Student: The target is an HTH arsR-type domain-containing protein from Actinomycetes: MSAAVTTPSRTIPADVLAASELLTALAFPLRLSIVALLDEHGSRCVHQLVDALGVPQPLVSQHLRVLRGAGLVTGVRRHREVDYRLVDGHVAHIVRDAIAHAGHRGTAAHPESTAHRENPEENA

The starting binder is a nanobody: QVQLQESGGGLVQAGGSLRLSCAASGSVSSLSLMGWYRQAPGKQREFVAISYGDDTLYAGSVKGRFTISRDNAKNTVYLQMNSLEPEDTAVYYCNVFGFLPHYWGQGTQVTVSA

Where do they meet?

Tutor: The nanobody's CDR loops and some framework residues cover a largely hydrophobic target surface, including Phe28, Pro29 and Leu30, nearby Ser33, and the stretch from Leu53 to Gln62. Numbering runs sequentially along each chain, without an antibody scheme. All structures and binding effects here come from computation rather than measurement.

Student: The starting design is the current lead. Its Phe97, in CDR3, rests against target Leu30, Ser33, Leu53 and Val55. What does Phe97Tyr do?

Tutor: Predicted affinity is essentially unchanged, so Phe stays. Tyr97 keeps target Leu30 and Val55 and hydrogen-bonds to Ser33, but loses Leu53. The new bond may simply offset the lost packing.

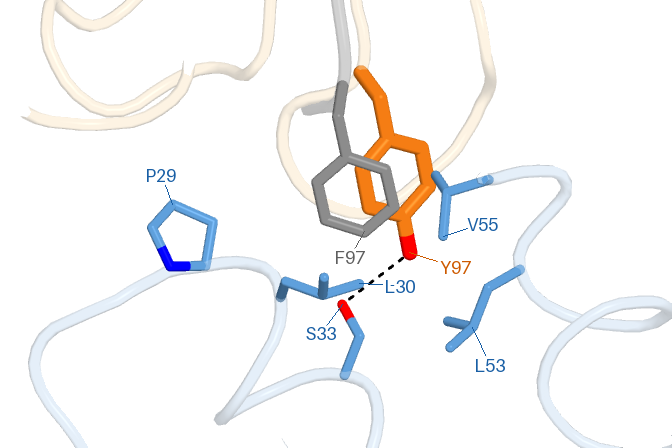
Phe97Tyr, with the old side chain gray, the new one orange, and target Pro29, Leu30, Ser33, Leu53 and Val55 blue. Each close-up shows one of several predicted models, with close polar atoms joined by dashes; the description keeps to bonds found in a majority of the models.

Student: Also in CDR3, Phe99 touches target Ser33. How about Phe99Ile?

Tutor: Predicted affinity decreases, and the mutant has no reliable pose. Perhaps a shorter, branched side chain cannot cover the target helix as a flat ring does.

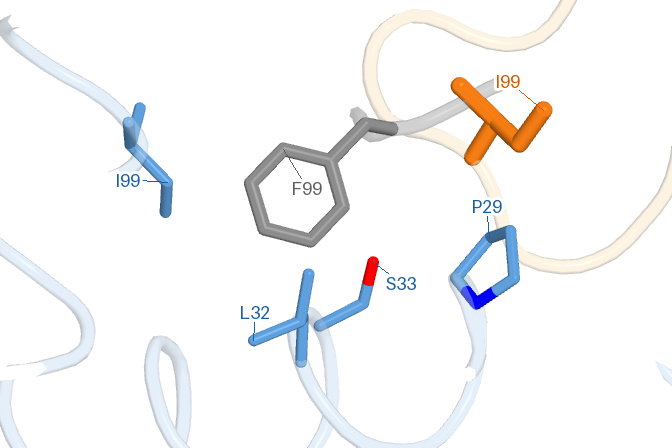
Phe99Ile laid onto the earlier pose, near target Pro29, Leu32, Ser33 and Ile99.

Student: Leu31, in CDR1, contacts target Pro29. Suppose Leu31Val joins Phe97Tyr and Phe99Trp.

Tutor: The combination decreases predicted affinity and leaves the binding mode uncertain. Tyr97 was tolerated alone, so suspicion falls on the shorter Val31, the bulkier Trp99, or their interplay.

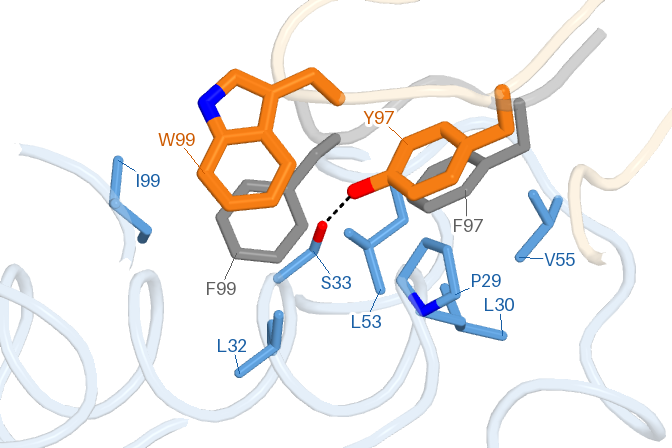
Phe97Tyr and Phe99Trp among target Leu30, Leu32, Ser33, Leu53, Val55 and Ile99.

Student: Leu33, in CDR1, lies against target Phe28 and Leu59, while His102, in CDR3, hydrogen-bonds to the backbone of target Leu53 and Gly54. What about Leu33Val, Phe99Gln and His102Tyr?

Tutor: There is a large decrease in predicted affinity, with no dependable pose. Reduced hydrophobic surface or disrupted backbone bonds could be responsible, but these mutations cannot be separated.

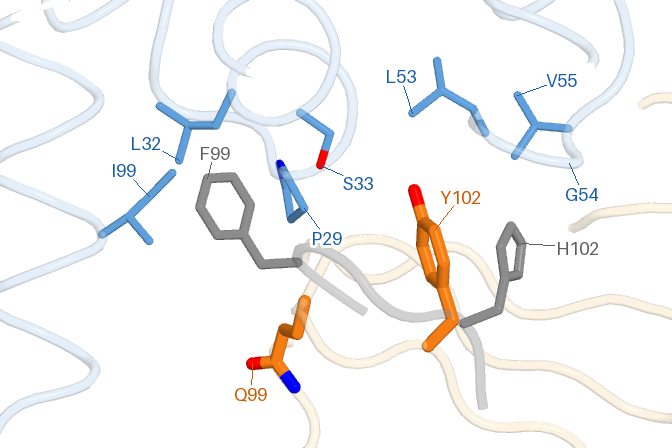
His102Tyr and Phe99Gln laid onto the earlier pose, near target Ser33, Leu53, Gly54 and Ile99.

Student: And Phe97Ile, replacing the ring that sits among target Leu30, Leu53 and Val55?

Tutor: Predicted affinity decreases sharply, and the binder cannot be placed with confidence. Since Tyr was tolerated, this patch probably needs an aromatic ring's shape and reach as well as hydrophobicity.

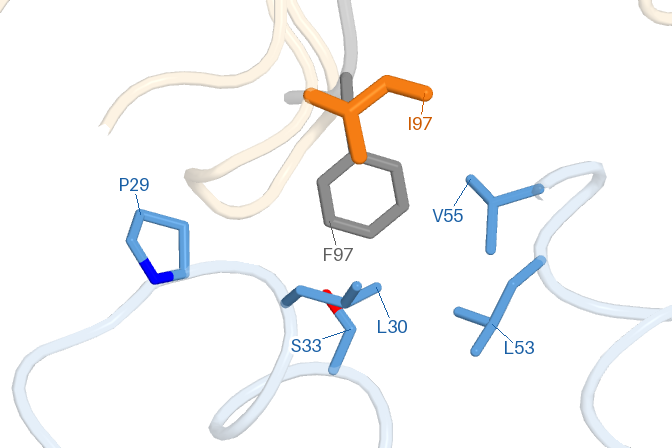
Phe97Ile beside target Pro29, Leu30, Ser33, Leu53 and Val55.

Student: What if Leu31Asn puts a polar group where the binder touches target Pro29?

Tutor: Predicted affinity increases, and this mutant becomes the current lead. Asn31 hydrogen-bonds to the backbone of target Ala27 and packs against Phe28, so the amide seems to find a partner leucine could not use. Binder Ile50 also gains contact with target Pro56 and Leu59, and binder Leu33 with target Val55.

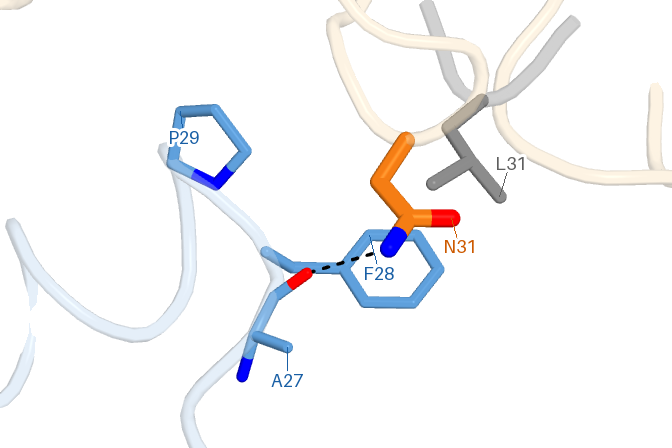
Leu31Asn with target Ala27, Phe28 and Pro29.

Student: Gly53, in CDR2, only grazes target Phe28. How does Gly53Ala fare?

Tutor: It decreases predicted affinity, so Gly stays. The added methyl does pack against target Phe28, so the contacts don't explain the loss. This version of the loop may prefer glycine's flexibility.

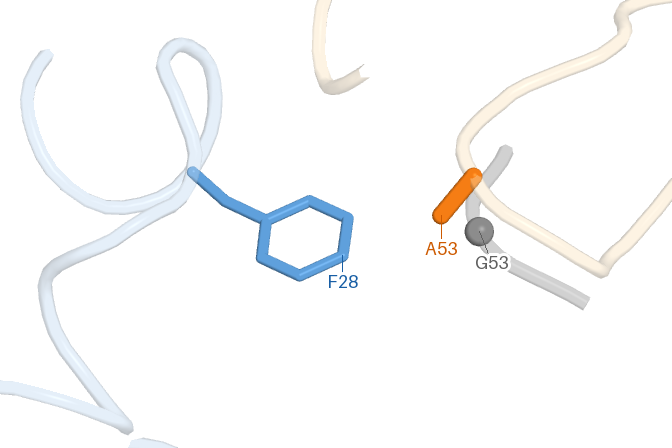
Gly53Ala beside target Phe28.

Student: Consider Val28Ile, Leu33Pro and Tyr52Glu. Val28, in CDR1, has no lasting target contact. Leu33 now touches target Leu30, Val55 and Leu59, and Tyr52, in CDR2, lies against target Leu59 and hydrogen-bonds to Gln62.

Tutor: Together they increase predicted affinity, and all are carried forward. Ile28 still makes no steady contact, while Pro33 keeps target Leu30 and Leu59. Glu52 packs against target Phe28 and hydrogen-bonds to His63, and binder Asp55 takes over the bond to target Gln62. That polar network is a plausible cause, though no single mutation can claim the gain.

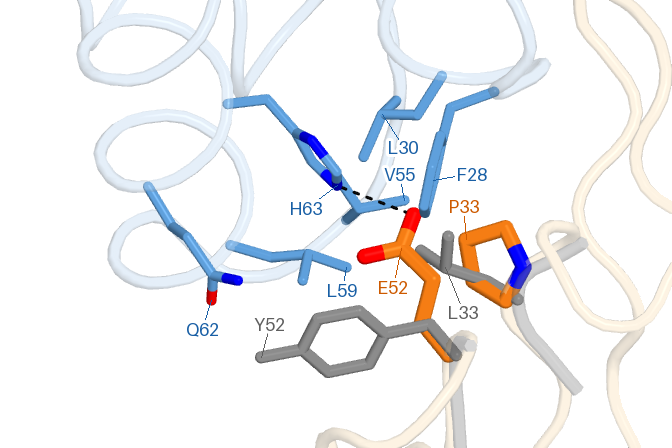
Tyr52Glu and Leu33Pro with target Phe28, Leu30, Val55, Leu59, Gln62 and His63.

Student: Ser32, in CDR1, brushes target Pro29. Does Ser32Asn matter?

Tutor: Predicted affinity holds about level, and the current lead stands. Asn32 sits more firmly against target Pro29, but binder Phe97 loses its own contact there. Small gains and losses may cancel.

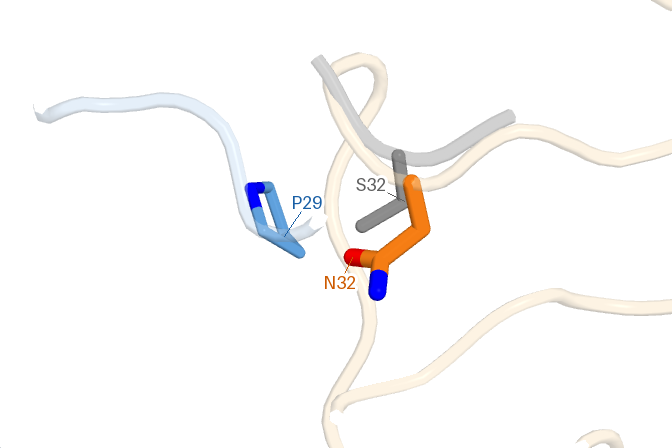
Ser32Asn next to target Pro29.

Student: Asn31 bonds to the backbone of target Ala27. What happens with Asn31Asp?

Tutor: Predicted affinity decreases. Asp31 still touches target Phe28, but the hydrogen bond is gone. Asparagine's amide can donate to a backbone carbonyl and aspartate's carboxylate cannot, which likely explains the preference.

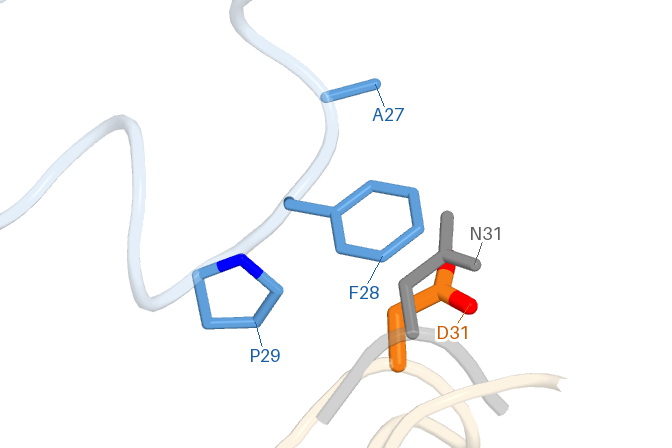
Asn31Asp with target Ala27, Phe28 and Pro29.

Student: Take Asn31Gln, Glu52Leu and Phe99Lys. These replace the partners of target Ala27 and His63, plus a ring now touching target Ser33, Leu37 and Leu53.

Tutor: The decrease in predicted affinity is steep, and no trustworthy pose emerges. Gln may be too long, Leu's side chain cannot hydrogen-bond, and Lys brings charge to a mostly nonpolar patch. Any of these could contribute.

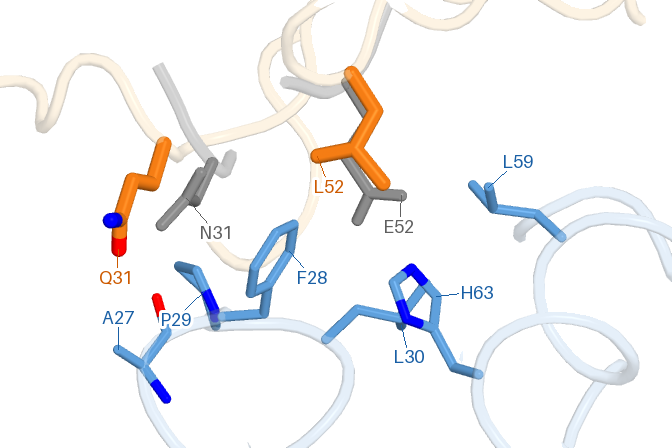
Glu52Leu and Asn31Gln laid onto the earlier pose, near target Ala27, Phe28, Leu59 and His63.

Student: Leu57, in CDR2, rests on target Pro56 and Pro58. What if Leu57Ile accompanies Phe97Arg and Phe99Trp, changing both rings near target Ser33?

Tutor: Predicted affinity decreases greatly, again without a clear pose. Charged Arg97 among the target's hydrophobic residues is a reasonable suspect, though the other mutations may share the blame.

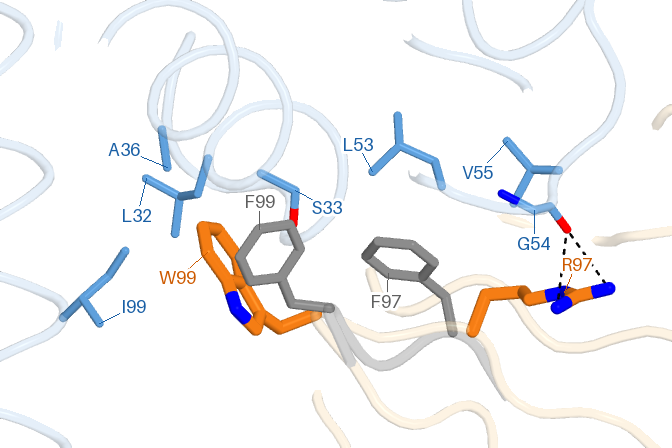
Phe97Arg and Phe99Trp near target Leu32, Ser33, Ala36, Leu53, Val55 and Ile99.

Student: How about Ser30Arg, Ser32Asn and Gly53Ala? In the current lead, Ser30 in CDR1 and Gly53 make no steady target contact, and Ser32 skims target Pro29.

Tutor: This mutant increases predicted affinity and takes over as the current lead. Arg30 has no steady contact, Asn32 only skims target Pro29, and Ala53 packs against target Phe28. Binder Phe99 also reaches target Leu32 and Ile99. Ala53 was unfavorable in an earlier background, so its effect may depend on its neighbors, or the other mutations may outweigh it. The contacts don't settle which.

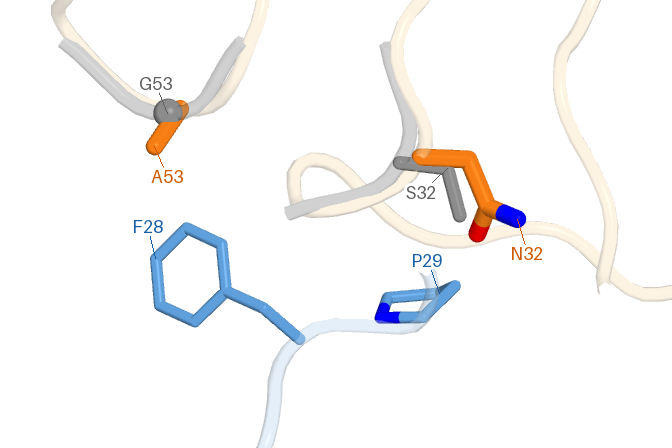
Ser32Asn and Gly53Ala with target Phe28 and Pro29.

Student: Glu52 touches target Phe28 and bonds to His63. What does restoring the original residue with Glu52Tyr do?

Tutor: It brings a large decrease in predicted affinity. Tyr52 contacts target Leu59 instead of Phe28 and His63, and binder Ile50 loses Leu59. The ring apparently forfeits the hydrogen bond and may displace a neighbor too.

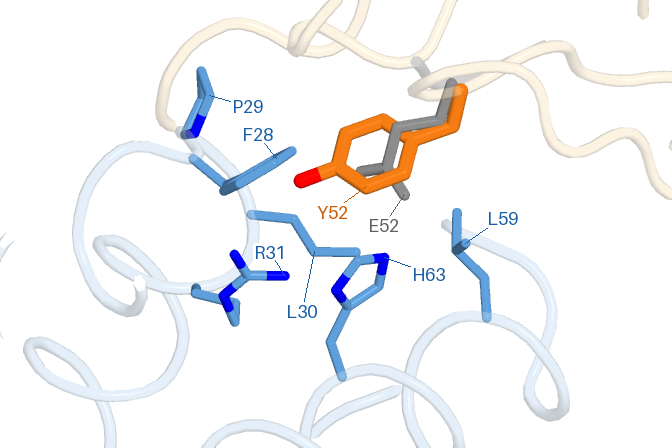
Glu52Tyr among target Phe28, Pro29, Leu30, Arg31, Leu59 and His63.

Student: Pro101, in CDR3, has no persistent contact with the target. And Pro101Lys?

Tutor: Predicted affinity increases, so Lys101 joins the current lead. It only grazes Asn119, Glu122 and Asn123 in the target's tail, while the backbone of binder Leu100 gains a hydrogen bond to target Ser33. Removing proline may let the loop settle better. Attraction to target Glu122 is possible, but that contact is faint.

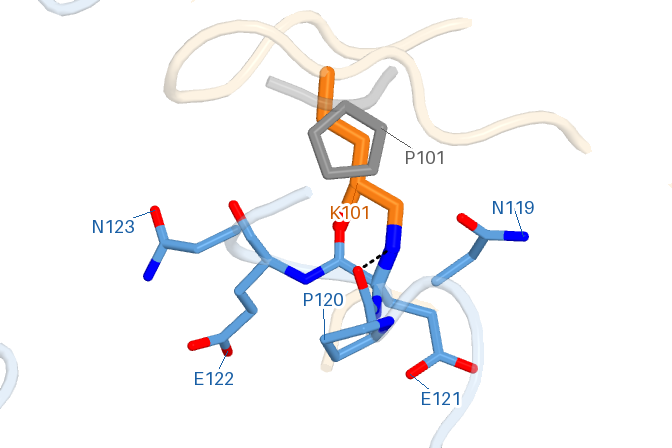
Pro101Lys, with the old binder laid onto the new pose, near target Asn119 through Asn123.

Student: What about Glu52Ala, trimming the side chain that meets target Phe28 and His63?

Tutor: With Ala, predicted affinity decreases, and the residue makes no steady target contact. Since both small Ala and bulky Tyr fall short, glutamate's reach and its bond to target His63 probably matter.

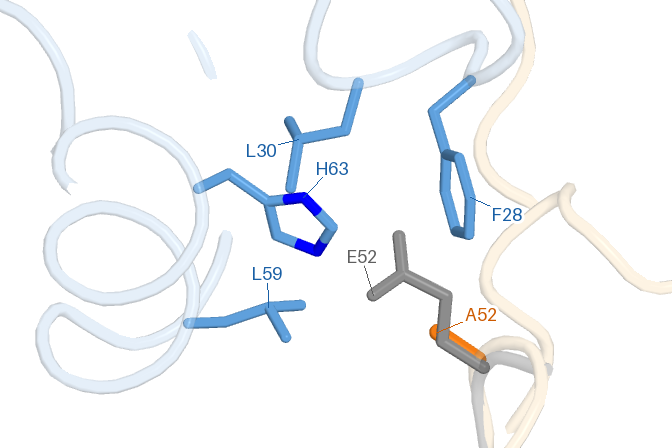
Glu52Ala with target Phe28, Leu30, Leu59 and His63.

Student: Suppose we combine Asn32Pro, Ile50Leu and Phe99Tyr. Asn32 brushes target Pro29, Ile50 in CDR2 touches target Leu59, and Phe99 covers target Leu32, Ser33, Ala36 and Ile99.

Tutor: Predicted affinity decreases substantially. Leu50 and Tyr99 keep the same partners, but Pro32 has no steady contact, and neighboring Asn31 loses target Ala27 and Phe28. Proline may distort CDR1, although this mutant does not isolate it.

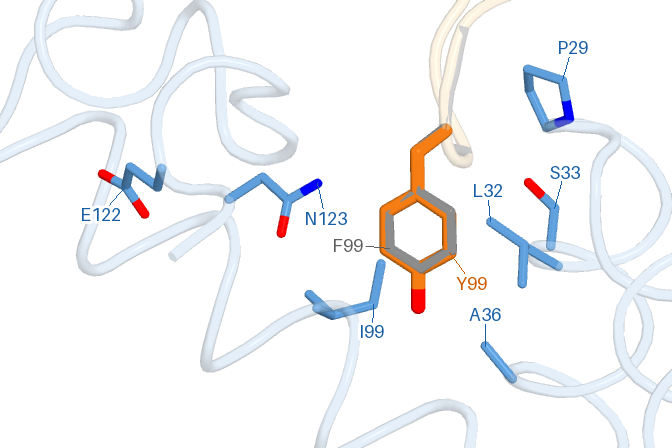
Phe99Tyr near target Pro29, Leu32, Ser33, Ala36, Ile99, Glu122 and Asn123.

Student: Which design comes out best overall?

Tutor: The Pro101Lys mutant, which also carries Val28Ile, Ser30Arg, Leu31Asn, Ser32Asn, Leu33Pro, Tyr52Glu and Gly53Ala. Its predicted affinity is far higher than the starting design's, and its interface is modelled with confidence. Its sequence is: QVQLQESGGGLVQAGGSLRLSCAASGSISRNNPMGWYRQAPGKQREFVAISEADDTLYAGSVKGRFTISRDNAKNTVYLQMNSLEPEDTAVYYCNVFGFLKHYWGQGTQVTVSA

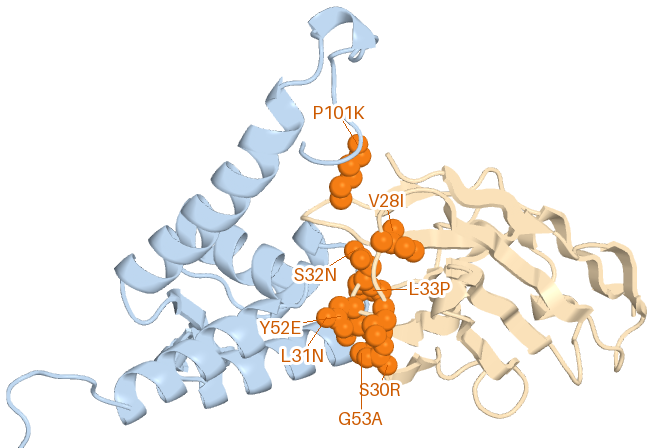
The final complex, with the target pale blue, the binder pale orange, and side chains that differ from the start as orange spheres.

Student: So what does this target want from a binder?

Tutor: The predictions favor aromatic packing in CDR3, surrounded by well-placed hydrogen bonds. Binder position 97 suits Phe or Tyr against target Leu30 and Val55. Position 99 suits Phe against the target helix around Ser33, though only Ile was compared with it alone. Binder Asn31 offers a donor to the backbone of target Ala27, and Glu52 an acceptor to target His63. Lys is favored over Pro at 101, perhaps because it lets binder Leu100 bond to target Ser33.

Other contacts support the modelled interface, without being tested singly. Binder Tyr37 and His102 bond to the target backbone around Gly54, and Asp55 to target Gln62. Binder Phe47, Ile50 and Leu57 cover target Pro56, Pro58 and Leu59.

The predictions argue against Ile at binder positions 97 or 99, Asp at 31, and Tyr or Ala at 52 in this lead. Charged residues at 97 or 99 and Pro at 32 also look risky, although they appeared only in combinations.